Designing a minibinder against a winged helix-turn-helix domain

The starting design is an 84-residue minibinder modelled against a winged helix-turn-helix domain-containing protein from Halobacteria; domains of this family often bind DNA. The structures, contacts and outcomes described here are all computed by a structural model: plausible, but not tested by experiment.

Target sequence: MTATQTDIHLSPTDEAILDEIDAHGRATTTLIARVIDKNEQHVRDRVKRLVEHGVLMTVAPHLYDRPEAARDYLPADEFDD
Starting binder: SNLRFEPETLPANPEARAVFERAMAKLSPEVERKLEEYGLATVTVPYKGGREVTVRLFLEDDVLTVDYRDPETGKIRINVYRRV

In silico complex, binder last:
């Protein structure tokens, strides 16, 4: 898919990241980098940009999913201490 | 229980607490090795009504994120731990 964001181009790495999340669900950058065979820091940098532009969201520390999946998650205020 | 990880969050729901506790009890050296090498491991734990749930564990840096899909609601429950 070509870039659909007004402020960023989706690189081939971006597309691979999104394809991995779309196919197998929420993932960390370490897992994504290993599966798509890319440098982990590069994947971290790309994921950070995808989150900044609303293409991905953080669901837990280092764990990412599509914003469209938000309804599958329980609100954070259900956590207890 | 593996004392190498301390919780950063605590679920309000008692059944969820039990699921996470059972999952952490299955954090064997073999599961830890898979987390270190691959970044993802799964364990299966008992759930009420004779069912089982599959719990996913993700390790990145010193943060262990543990999740499962709650069979009663269909929603994903997440708990977070830090390696000490």
């Amino acid at each position: 898919m070509t870039a659909t964001q007004t402020d960023i181009h989706l690189s081939p790495t971006d597309e691979a990241i999104l394809d991995e999340i779309d196919a197998h669900g929420r993932a960390t950058t370490t897992l994504i980098a290993r599966v798509i065979d890319k440098n982990e820091q590069h994947v971290r940098d790309r994921v950070k940009r995808l989150v900044e532009h609303g293409v991905l969201m953080t669901v837990a520390p280092h764990l990412y999913d599509r914003p469209e999946a938000a309804r599958d998650y329980l609100p954070a205020d259900e956590f207890d201490d | 229980s593996n004392l190498r990880f301390e919780p950063e969050t605590l679920p309000a729901n008692p059944e969820a607490r039990a699921v996470f506790e059972r999952a952490m009890a299955k954090l064997s050296p073999e599961v830890e090795r898979k987390l270190e090498e691959y970044g993802l491991a799964t364990v299966t734990v008992p759930y009420k009504g004779g069912r089982e749930v599959t719990v996913r564990l993700f390790l990145e840096d010193d943060v262990l994120t543990v999740d499962y899909r709650d069979p009663e609601t269909g929603k994903i429950r997440i708990n977070v731990y830090r390696r000490v």

The binder lays its strands and one helix against the target. In strand 3, F58 rests on the target's T28, L31 and L63, while E60 hydrogen-bonds to T29 and T30 and forms a salt bridge with R44, despite E40's like charge nearby. D61 also pairs with R44. In strand 4, D67 forms a salt bridge with the target's R26. In strand 5, I76 covers R26 and Y73, I78 covers V59, A60 and Y73, and V80 meets P61. On helix 2, Y38 touches L31, and the backbones of E37 and Y38 hydrogen-bond to R34.

Each round applies substitutions to the best design so far, called the parent. A variant becomes the new parent only if its prediction improves.

What happens with E36->D/E60->R/D67->E? E36 only grazes the target's R34, E60 holds T29, T30 and R44, and D67 pairs with R26. Together the changes are predicted to diminish binding sharply, so the parent stays. R60 now pairs with the target's E40 but sits near the like-charged R44. E67 keeps its salt bridge, D36 touches nothing steadily, and Y38 loses both L31 and R34. Arginine's bulk may suit position 60 poorly, though three changes share the blame.

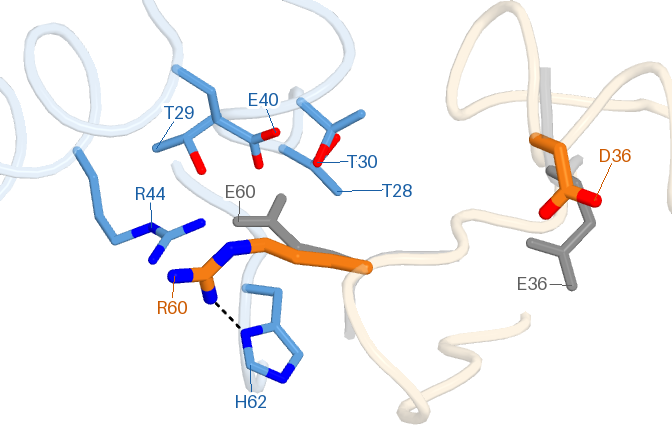
Binder substitutions E60->R and E36->D, old side chains gray and new ones orange, near the target's T28, T29, T30, E40, R44 and H62 in blue. Dashes in these pictures mark polar contacts in a single prediction; the text counts only contacts that most of the models share.

Does E60->R fare differently beside D61->E? Both original acids form salt bridges with the target's R44. The modelled interface deteriorates, and the parent is kept. The whole pose shifts: R60 now pairs with the target's E20 and touches H24 and L31, while E61 rests on L31 and R34. Losing both acidic partners of R44 may contribute, but the shift makes a single cause hard to name.

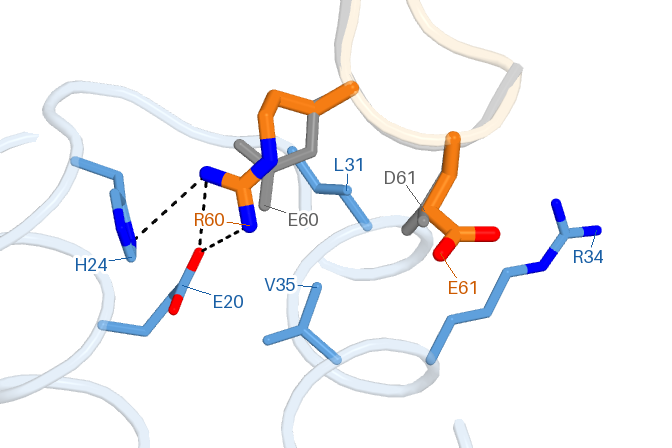
Binder substitutions E60->R and D61->E, with the old binder laid onto the new pose, near the target's E20, H24, L31, R34 and V35.

Can the edges of the interface absorb A12->D/E32->R/E37->G? A12 brushes the target's E78 and D80, E32 has no steady contact, and E37 reaches R34 through its backbone. Predicted binding is essentially unchanged, and the parent carries on. G37 keeps that backbone hydrogen bond, while D12 and R32 find no steady partner. Since E37's contact never relied on its side chain, losing that side chain plausibly costs little.

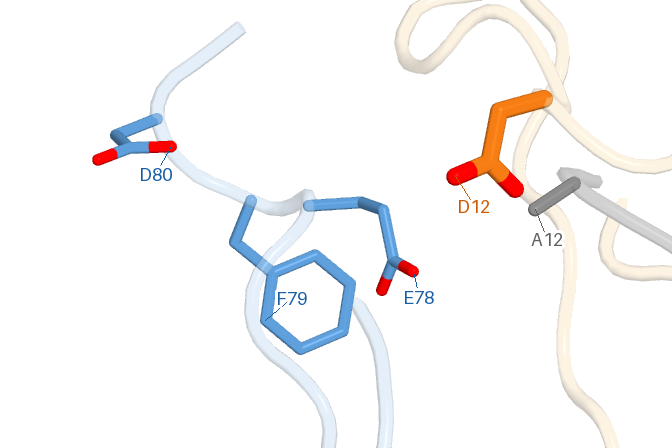
Binder substitution A12->D near the target's E78, F79 and D80.

What if position 60 becomes lysine, in G39->A/E60->K? G39 merely skims the target's R34, while E60 has its threonine hydrogen bonds and its salt bridge with R44. The prediction stays level, with no change of parent. K60 hydrogen-bonds to T30, pairs with E40 and rests on H62, though R44 is close with the same charge. A39 touches T30. A positive charge at position 60 therefore doesn't seem enough, by itself, to explain the arginine losses.

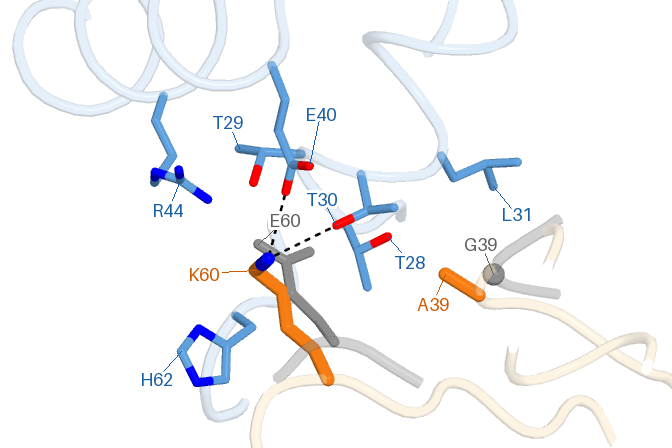
Binder substitutions E60->K and G39->A near the target's T28, T29, T30, L31, E40, R44 and H62.

How does the design take A12->E/E60->I/K75->E? Besides A12's light touch and E60's polar contacts, this round alters K75, which hydrogen-bonds to the backbone of the target's R71 and rests on D72 and L74. Binding is predicted to drop steeply, and the parent survives. The model reaches no trustworthy placement, so the new contacts can't be read. Isoleucine can't replace E60's side-chain hydrogen bonds, and glutamate reverses the charge beside D72; either may matter.

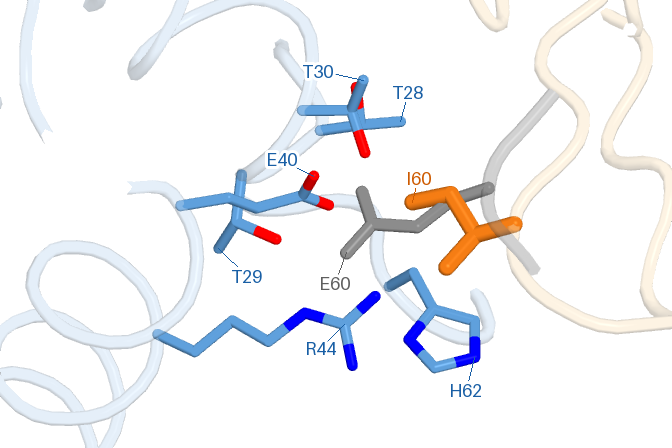
Binder substitution E60->I near the target's T28, T29, T30, E40, R44 and H62.

Can L10->Y/D67->Q hold the interface? L10 shares a backbone hydrogen bond with the target's D80, and D67 has its salt bridge with R26. The change is predicted to diminish binding, so the parent remains. Y10 hardly meets D80. Q67 still lies against R26 but, being neutral, can't form the salt bridge. Y38 also loses its contacts with L31 and R34, and the contacts don't say which substitution is responsible.

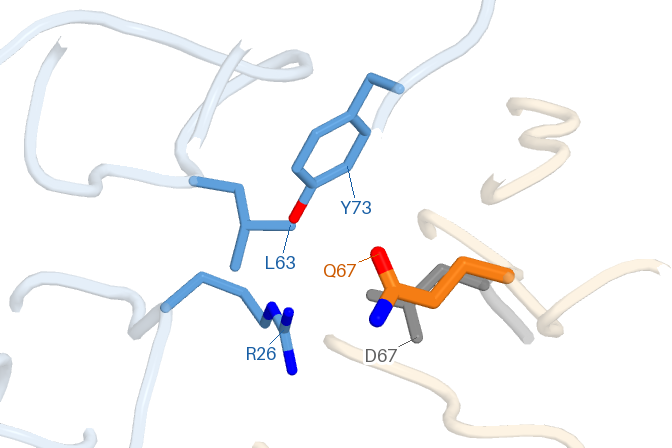
Binder substitution D67->Q near the target's R26, L63 and Y73.

What does a shorter acid do at position 60, in A12->D/E60->D? Again A12 only brushes E78 and D80, while E60 bonds with T29, T30 and R44. The modelled interface neither improves nor deteriorates appreciably, and the parent holds. D60 hydrogen-bonds to T30 and H62 but loses the salt bridge with R44, and D12 now touches the target's F79. New and lost contacts may roughly cancel.

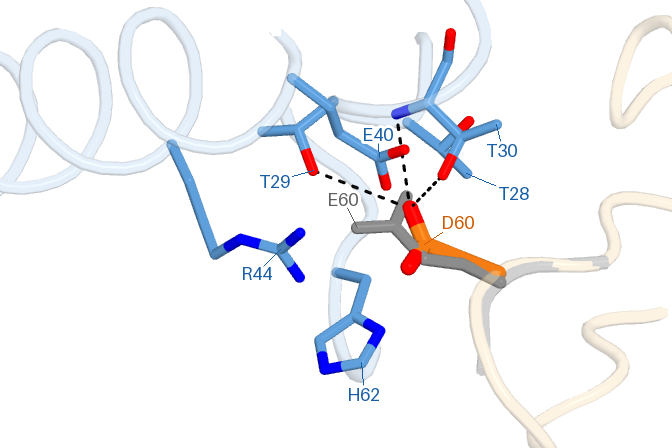
Binder substitution E60->D near the target's T28, T29, T30, E40, R44 and H62.

Is there room for D67->E/I76->Q/R77->M? D67 pairs with the target's R26, I76 covers R26 and Y73, and R77 lies on L74. The modelled interface deteriorates badly, and the parent is untouched. E67 retains its salt bridge, Q76 keeps Y73 but not its packing on R26, and M77 reaches L74 and F79. A polar side chain probably suits position 76 less well than a greasy one, although the round doesn't isolate it.

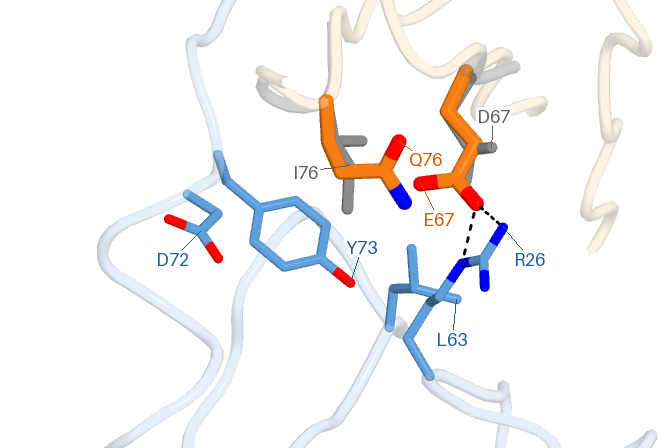
Binder substitutions I76->Q and D67->E near the target's R26, L63, D72 and Y73.

Could T9->I/D67->Y work? T9 sits on the target's F79, and D67 faces R26. Binding is predicted to fall heavily, leaving the parent in place. No reliable pose emerges, so no new contacts can be described. Tyrosine is much larger than aspartate and lacks its charge, a plausible problem opposite R26, but T9->I may share the blame.

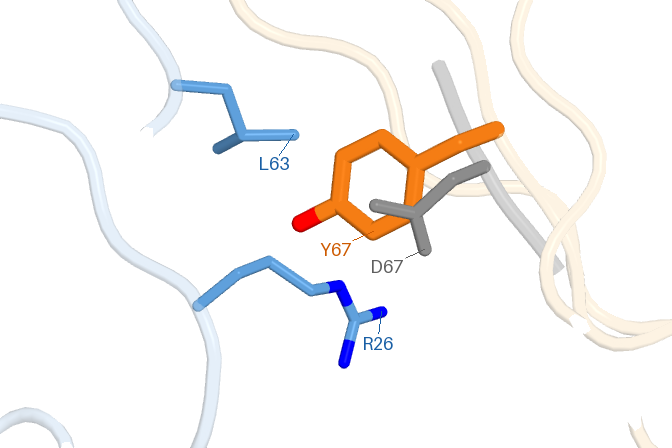
Binder substitution D67->Y near the target's R26 and L63.

What follows from E37->M/F58->R/D61->N? E37 offers its backbone to the target's R34, F58 covers T28, L31 and L63, and D61 pairs with R44. This combination is predicted to diminish binding severely, and the parent goes on. The model can't place the variant convincingly. A charged arginine is a poor match for the greasy surface under F58, which is a likely contributor, while N61 gives up the charge that pairs with R44.

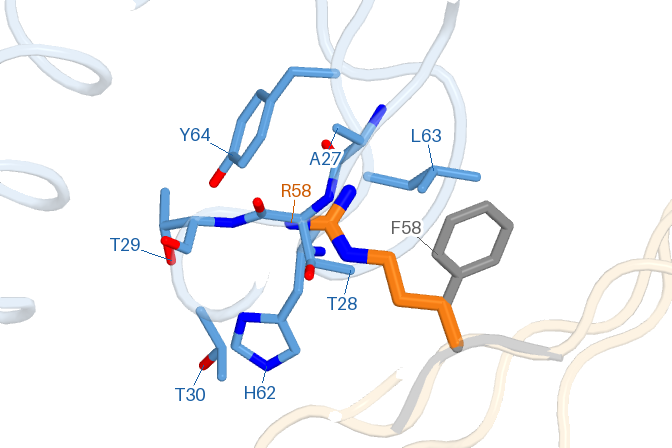
Binder substitution F58->R, with the variant laid onto the parent's pose, near the target's A27, T28, T29, T30, H62, L63 and Y64.

Does arginine at position 60 do better in E36->Y/R56->Q/E60->R? E36 grazes the target's R34, R56 lies along R26 despite their like charges, and E60 keeps its usual polar contacts. The predicted loss is large, so the parent stands. The pose shifts; R60 again pairs with E40 beside R44, Q56 only skims R26, and Y36 finds no steady contact. Arginine's size at position 60 may again be a burden, but the other changes can't be cleared.

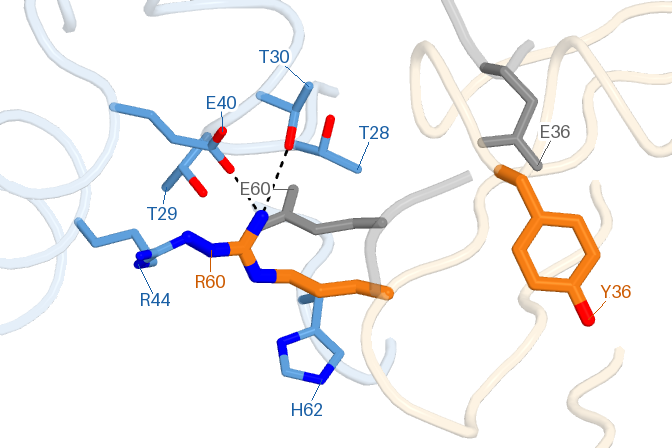
Binder substitutions E60->R and E36->Y near the target's T28, T29, T30, E40, R44 and H62.

What about P11->K/E37->Y/E60->H? P11 is lightly placed near the target's E78 and D80, E37 uses its backbone on R34, and E60 has its hydrogen bonds and salt bridge. Predicted binding barely moves, and the parent is retained. H60 keeps only its contact with H62, while Y37 lies against R34 and K11 grazes F79. The new contact at Y37 may offset some of what position 60 gives up.

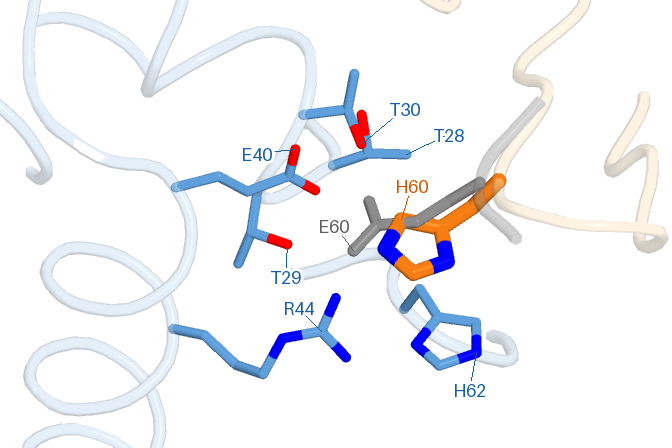
Binder substitution E60->H near the target's T28, T29, T30, E40, R44 and H62.

What if E60->D comes with D67->S? E60 holds the target's T29, T30 and R44, and D67 holds R26. This time the modelled interface improves, and the variant becomes the new parent. D60 hydrogen-bonds to T30, touches T28 and H62, and adds a backbone hydrogen bond to H62. S67 trades the salt bridge for a hydrogen bond to R26. The shorter side chains may fit more easily, but E60->D made no clear difference alongside A12->D, so the pair shares the credit.

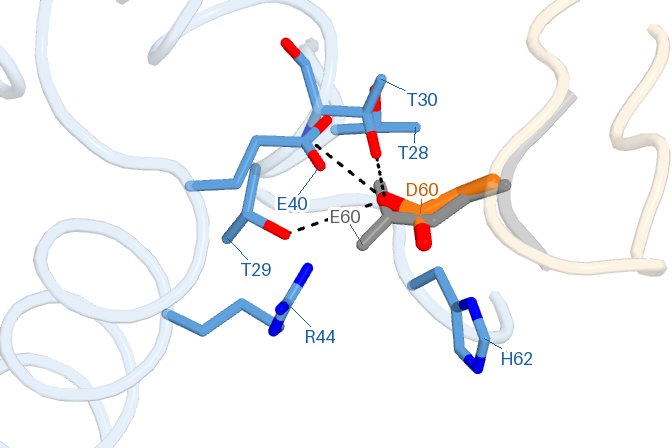
Binder substitution E60->D near the target's T28, T29, T30, E40, R44 and H62.

Does D60 need its charge, as D60->S/I76->L asks? D60 bonds with the target's T30 and H62, and I76 covers R26 and Y73. The prediction is about even, so the parent isn't replaced. S60 keeps the hydrogen bond to T30 and the contacts with T28 and H62, and L76 reproduces I76's contacts. Both replacements resemble the originals in size or polarity, which probably explains the small effect.

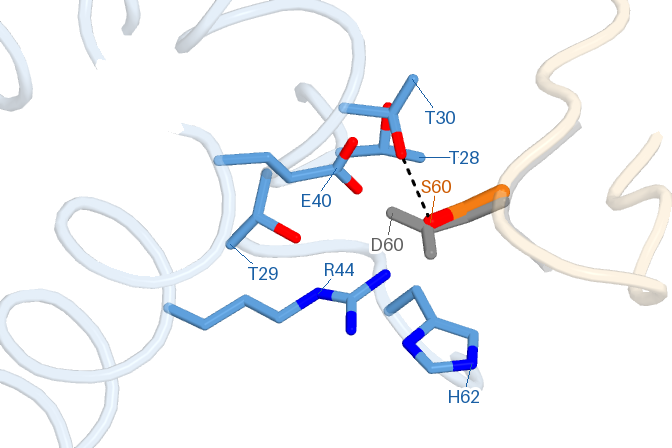
Binder substitution D60->S near the target's T28, T29, T30, E40, R44 and H62.

Can three glutamates be tolerated, in S67->E/K75->E/I78->E? S67 hydrogen-bonds to the target's R26, K75 holds R71's backbone beside D72, and I78 covers V59, A60 and Y73. Binding is predicted to collapse, and the parent persists. The variant has no dependable modelled pose. A charge in place of I78's greasy contact, and a negative one near D72, are both likely burdens.

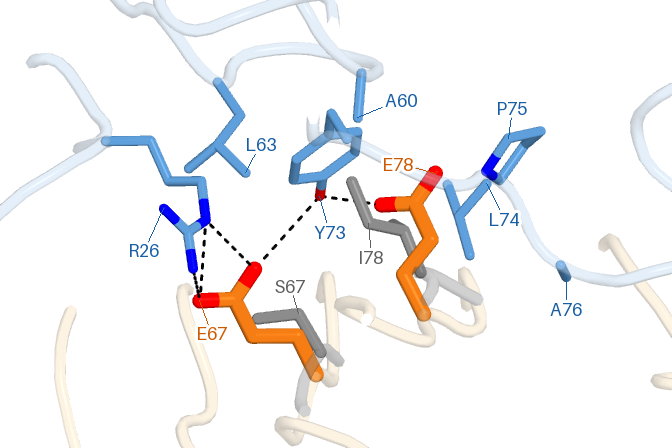
Binder substitutions I78->E and S67->E near the target's R26, A60, L63, Y73, L74, P75 and A76.

How much do subtle changes matter, as in L35->I/F58->Y/V80->I? L35 has no steady contact, F58 covers the target's R26, A27, T28, L31 and L63, and V80 meets P61. The modelled interface deteriorates, and the parent stays put. Y58 gains a hydrogen bond to R26's backbone but loses A27, I80 still meets P61, and I35 only grazes R34. Tyrosine's added polarity may not suit this largely greasy patch, though nothing isolates it.

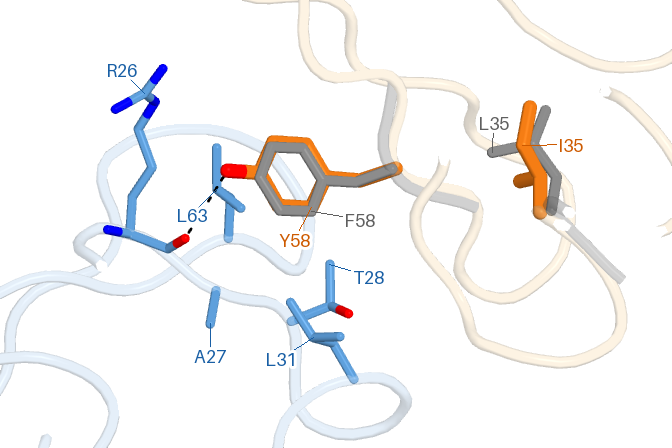
Binder substitutions F58->Y and L35->I near the target's R26, A27, T28, L31 and L63.

What does E36->R/T65->L/S67->D bring? E36 brushes the target's R34, T65 touches L63, and S67 hydrogen-bonds to R26. The trio is predicted to boost binding, and it becomes the new parent. L65 covers both A60 and L63, D67 restores the starting design's salt bridge with R26, and R36 hydrogen-bonds to R34 through its backbone. A larger greasy side chain at 65 and a charge pair at 67 both make chemical sense, but their shares can't be separated.

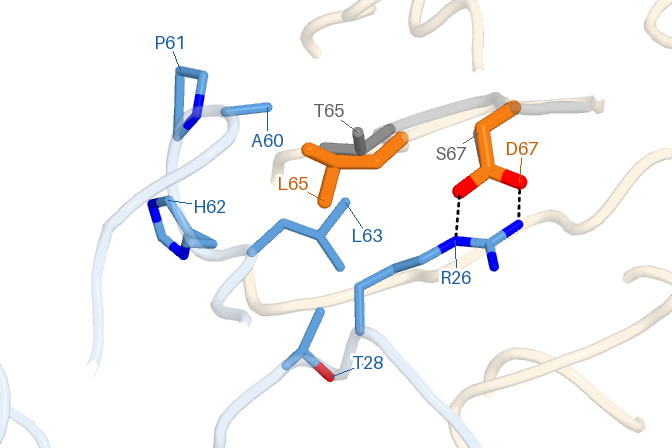
Binder substitutions T65->L and S67->D near the target's R26, T28, A60, P61, H62 and L63.

Are close relatives just as good, in L65->I/D67->E? L65 covers the target's A60 and L63, and D67 pairs with R26. The pair is predicted to diminish binding, and the parent is kept. I65 only grazes its neighbors, and E67 keeps the salt bridge, but R56 loses its packing on R26 while R69 brings a like charge near it. Isoleucine is as greasy as leucine, so shape may matter at 65.

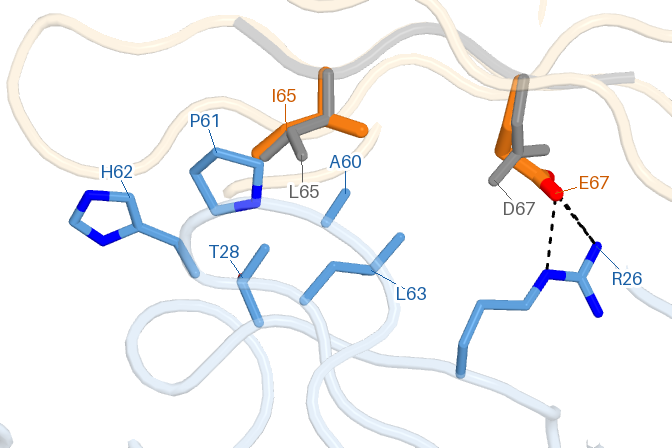
Binder substitutions L65->I and D67->E near the target's R26, T28, A60, P61, H62 and L63.

And what of E8->K/D60->R/V80->L? E8 has no steady contact, D60 bonds with the target's T30 and H62 and pairs with R44, and V80 meets P61. The predicted loss is large, and the parent remains. No pose is firm enough to describe. Arginine is bulkier than aspartate and puts a like charge near R44, so it may be part of the trouble.

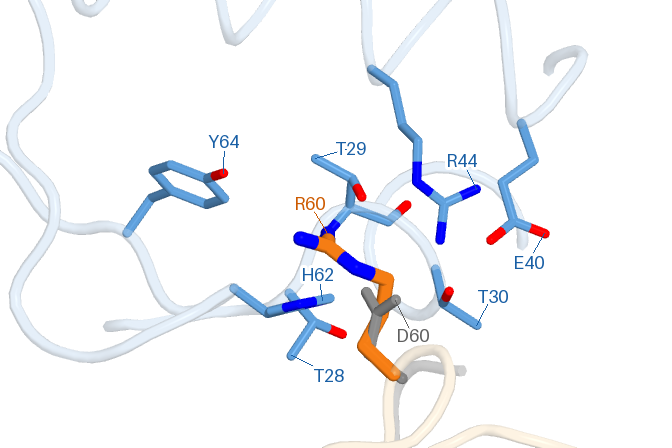
Binder substitution D60->R, with the variant laid onto the parent's pose, near the target's T28, T29, T30, E40, R44, H62 and Y64.

That last parent is the best design overall, predicted to bind far better than the start. It differs at three positions: R36, D60 and L65. Position 67 ends where it began, as aspartate.

Final binder: SNLRFEPETLPANPEARAVFERAMAKLSPEVERKLREYGLATVTVPYKGGREVTVRLFLDDDVLLVDYRDPETGKIRINVYRRV

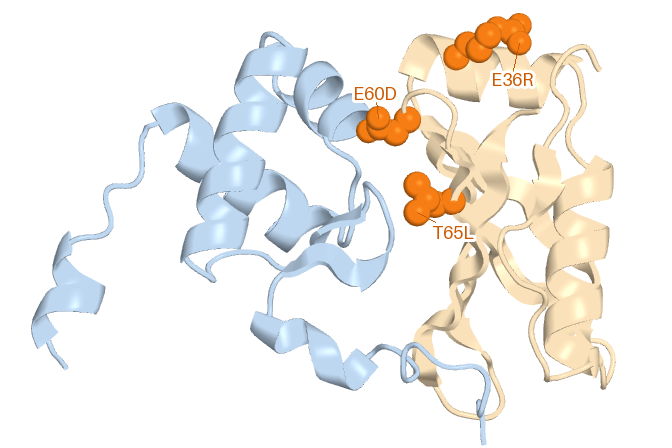
The whole final complex, target pale blue and binder pale orange, with the side chains that differ from the start as orange spheres.

What does this target want from a binder? The predictions favor a greasy core ringed by well-placed polar contacts. F58 should stay a phenylalanine over the target's T28, L31 and L63, since the rounds with arginine or tyrosine there both lose ground. Leucine looks best at 65, against A60 and L63. Position 76 accepts isoleucine or leucine, while the round with glutamine fares badly. I78 and V80 are best left alone, and glutamate at 78 is a particular risk.

Around that core, position 60 favors a compact polar side chain that can reach T30 and H62. Aspartate is in the best design, and serine, lysine and histidine appear in rounds that hold level, but every round with arginine loses. Position 67, facing R26, favors short aspartate or serine; every round with glutamate loses even where the salt bridge survives, so reach may matter as much as charge. K75 should keep its positive charge near D72, and D61 is safest unchanged.

On helix 2, the hydrogen bonds to R34 come from the binder's backbone, so position 37 tolerates glycine or tyrosine, and R36 belongs to the best design without proof that its side chain helps. Most of these substitutions were tried in company, so each lesson is a lead to test alone, not a settled rule.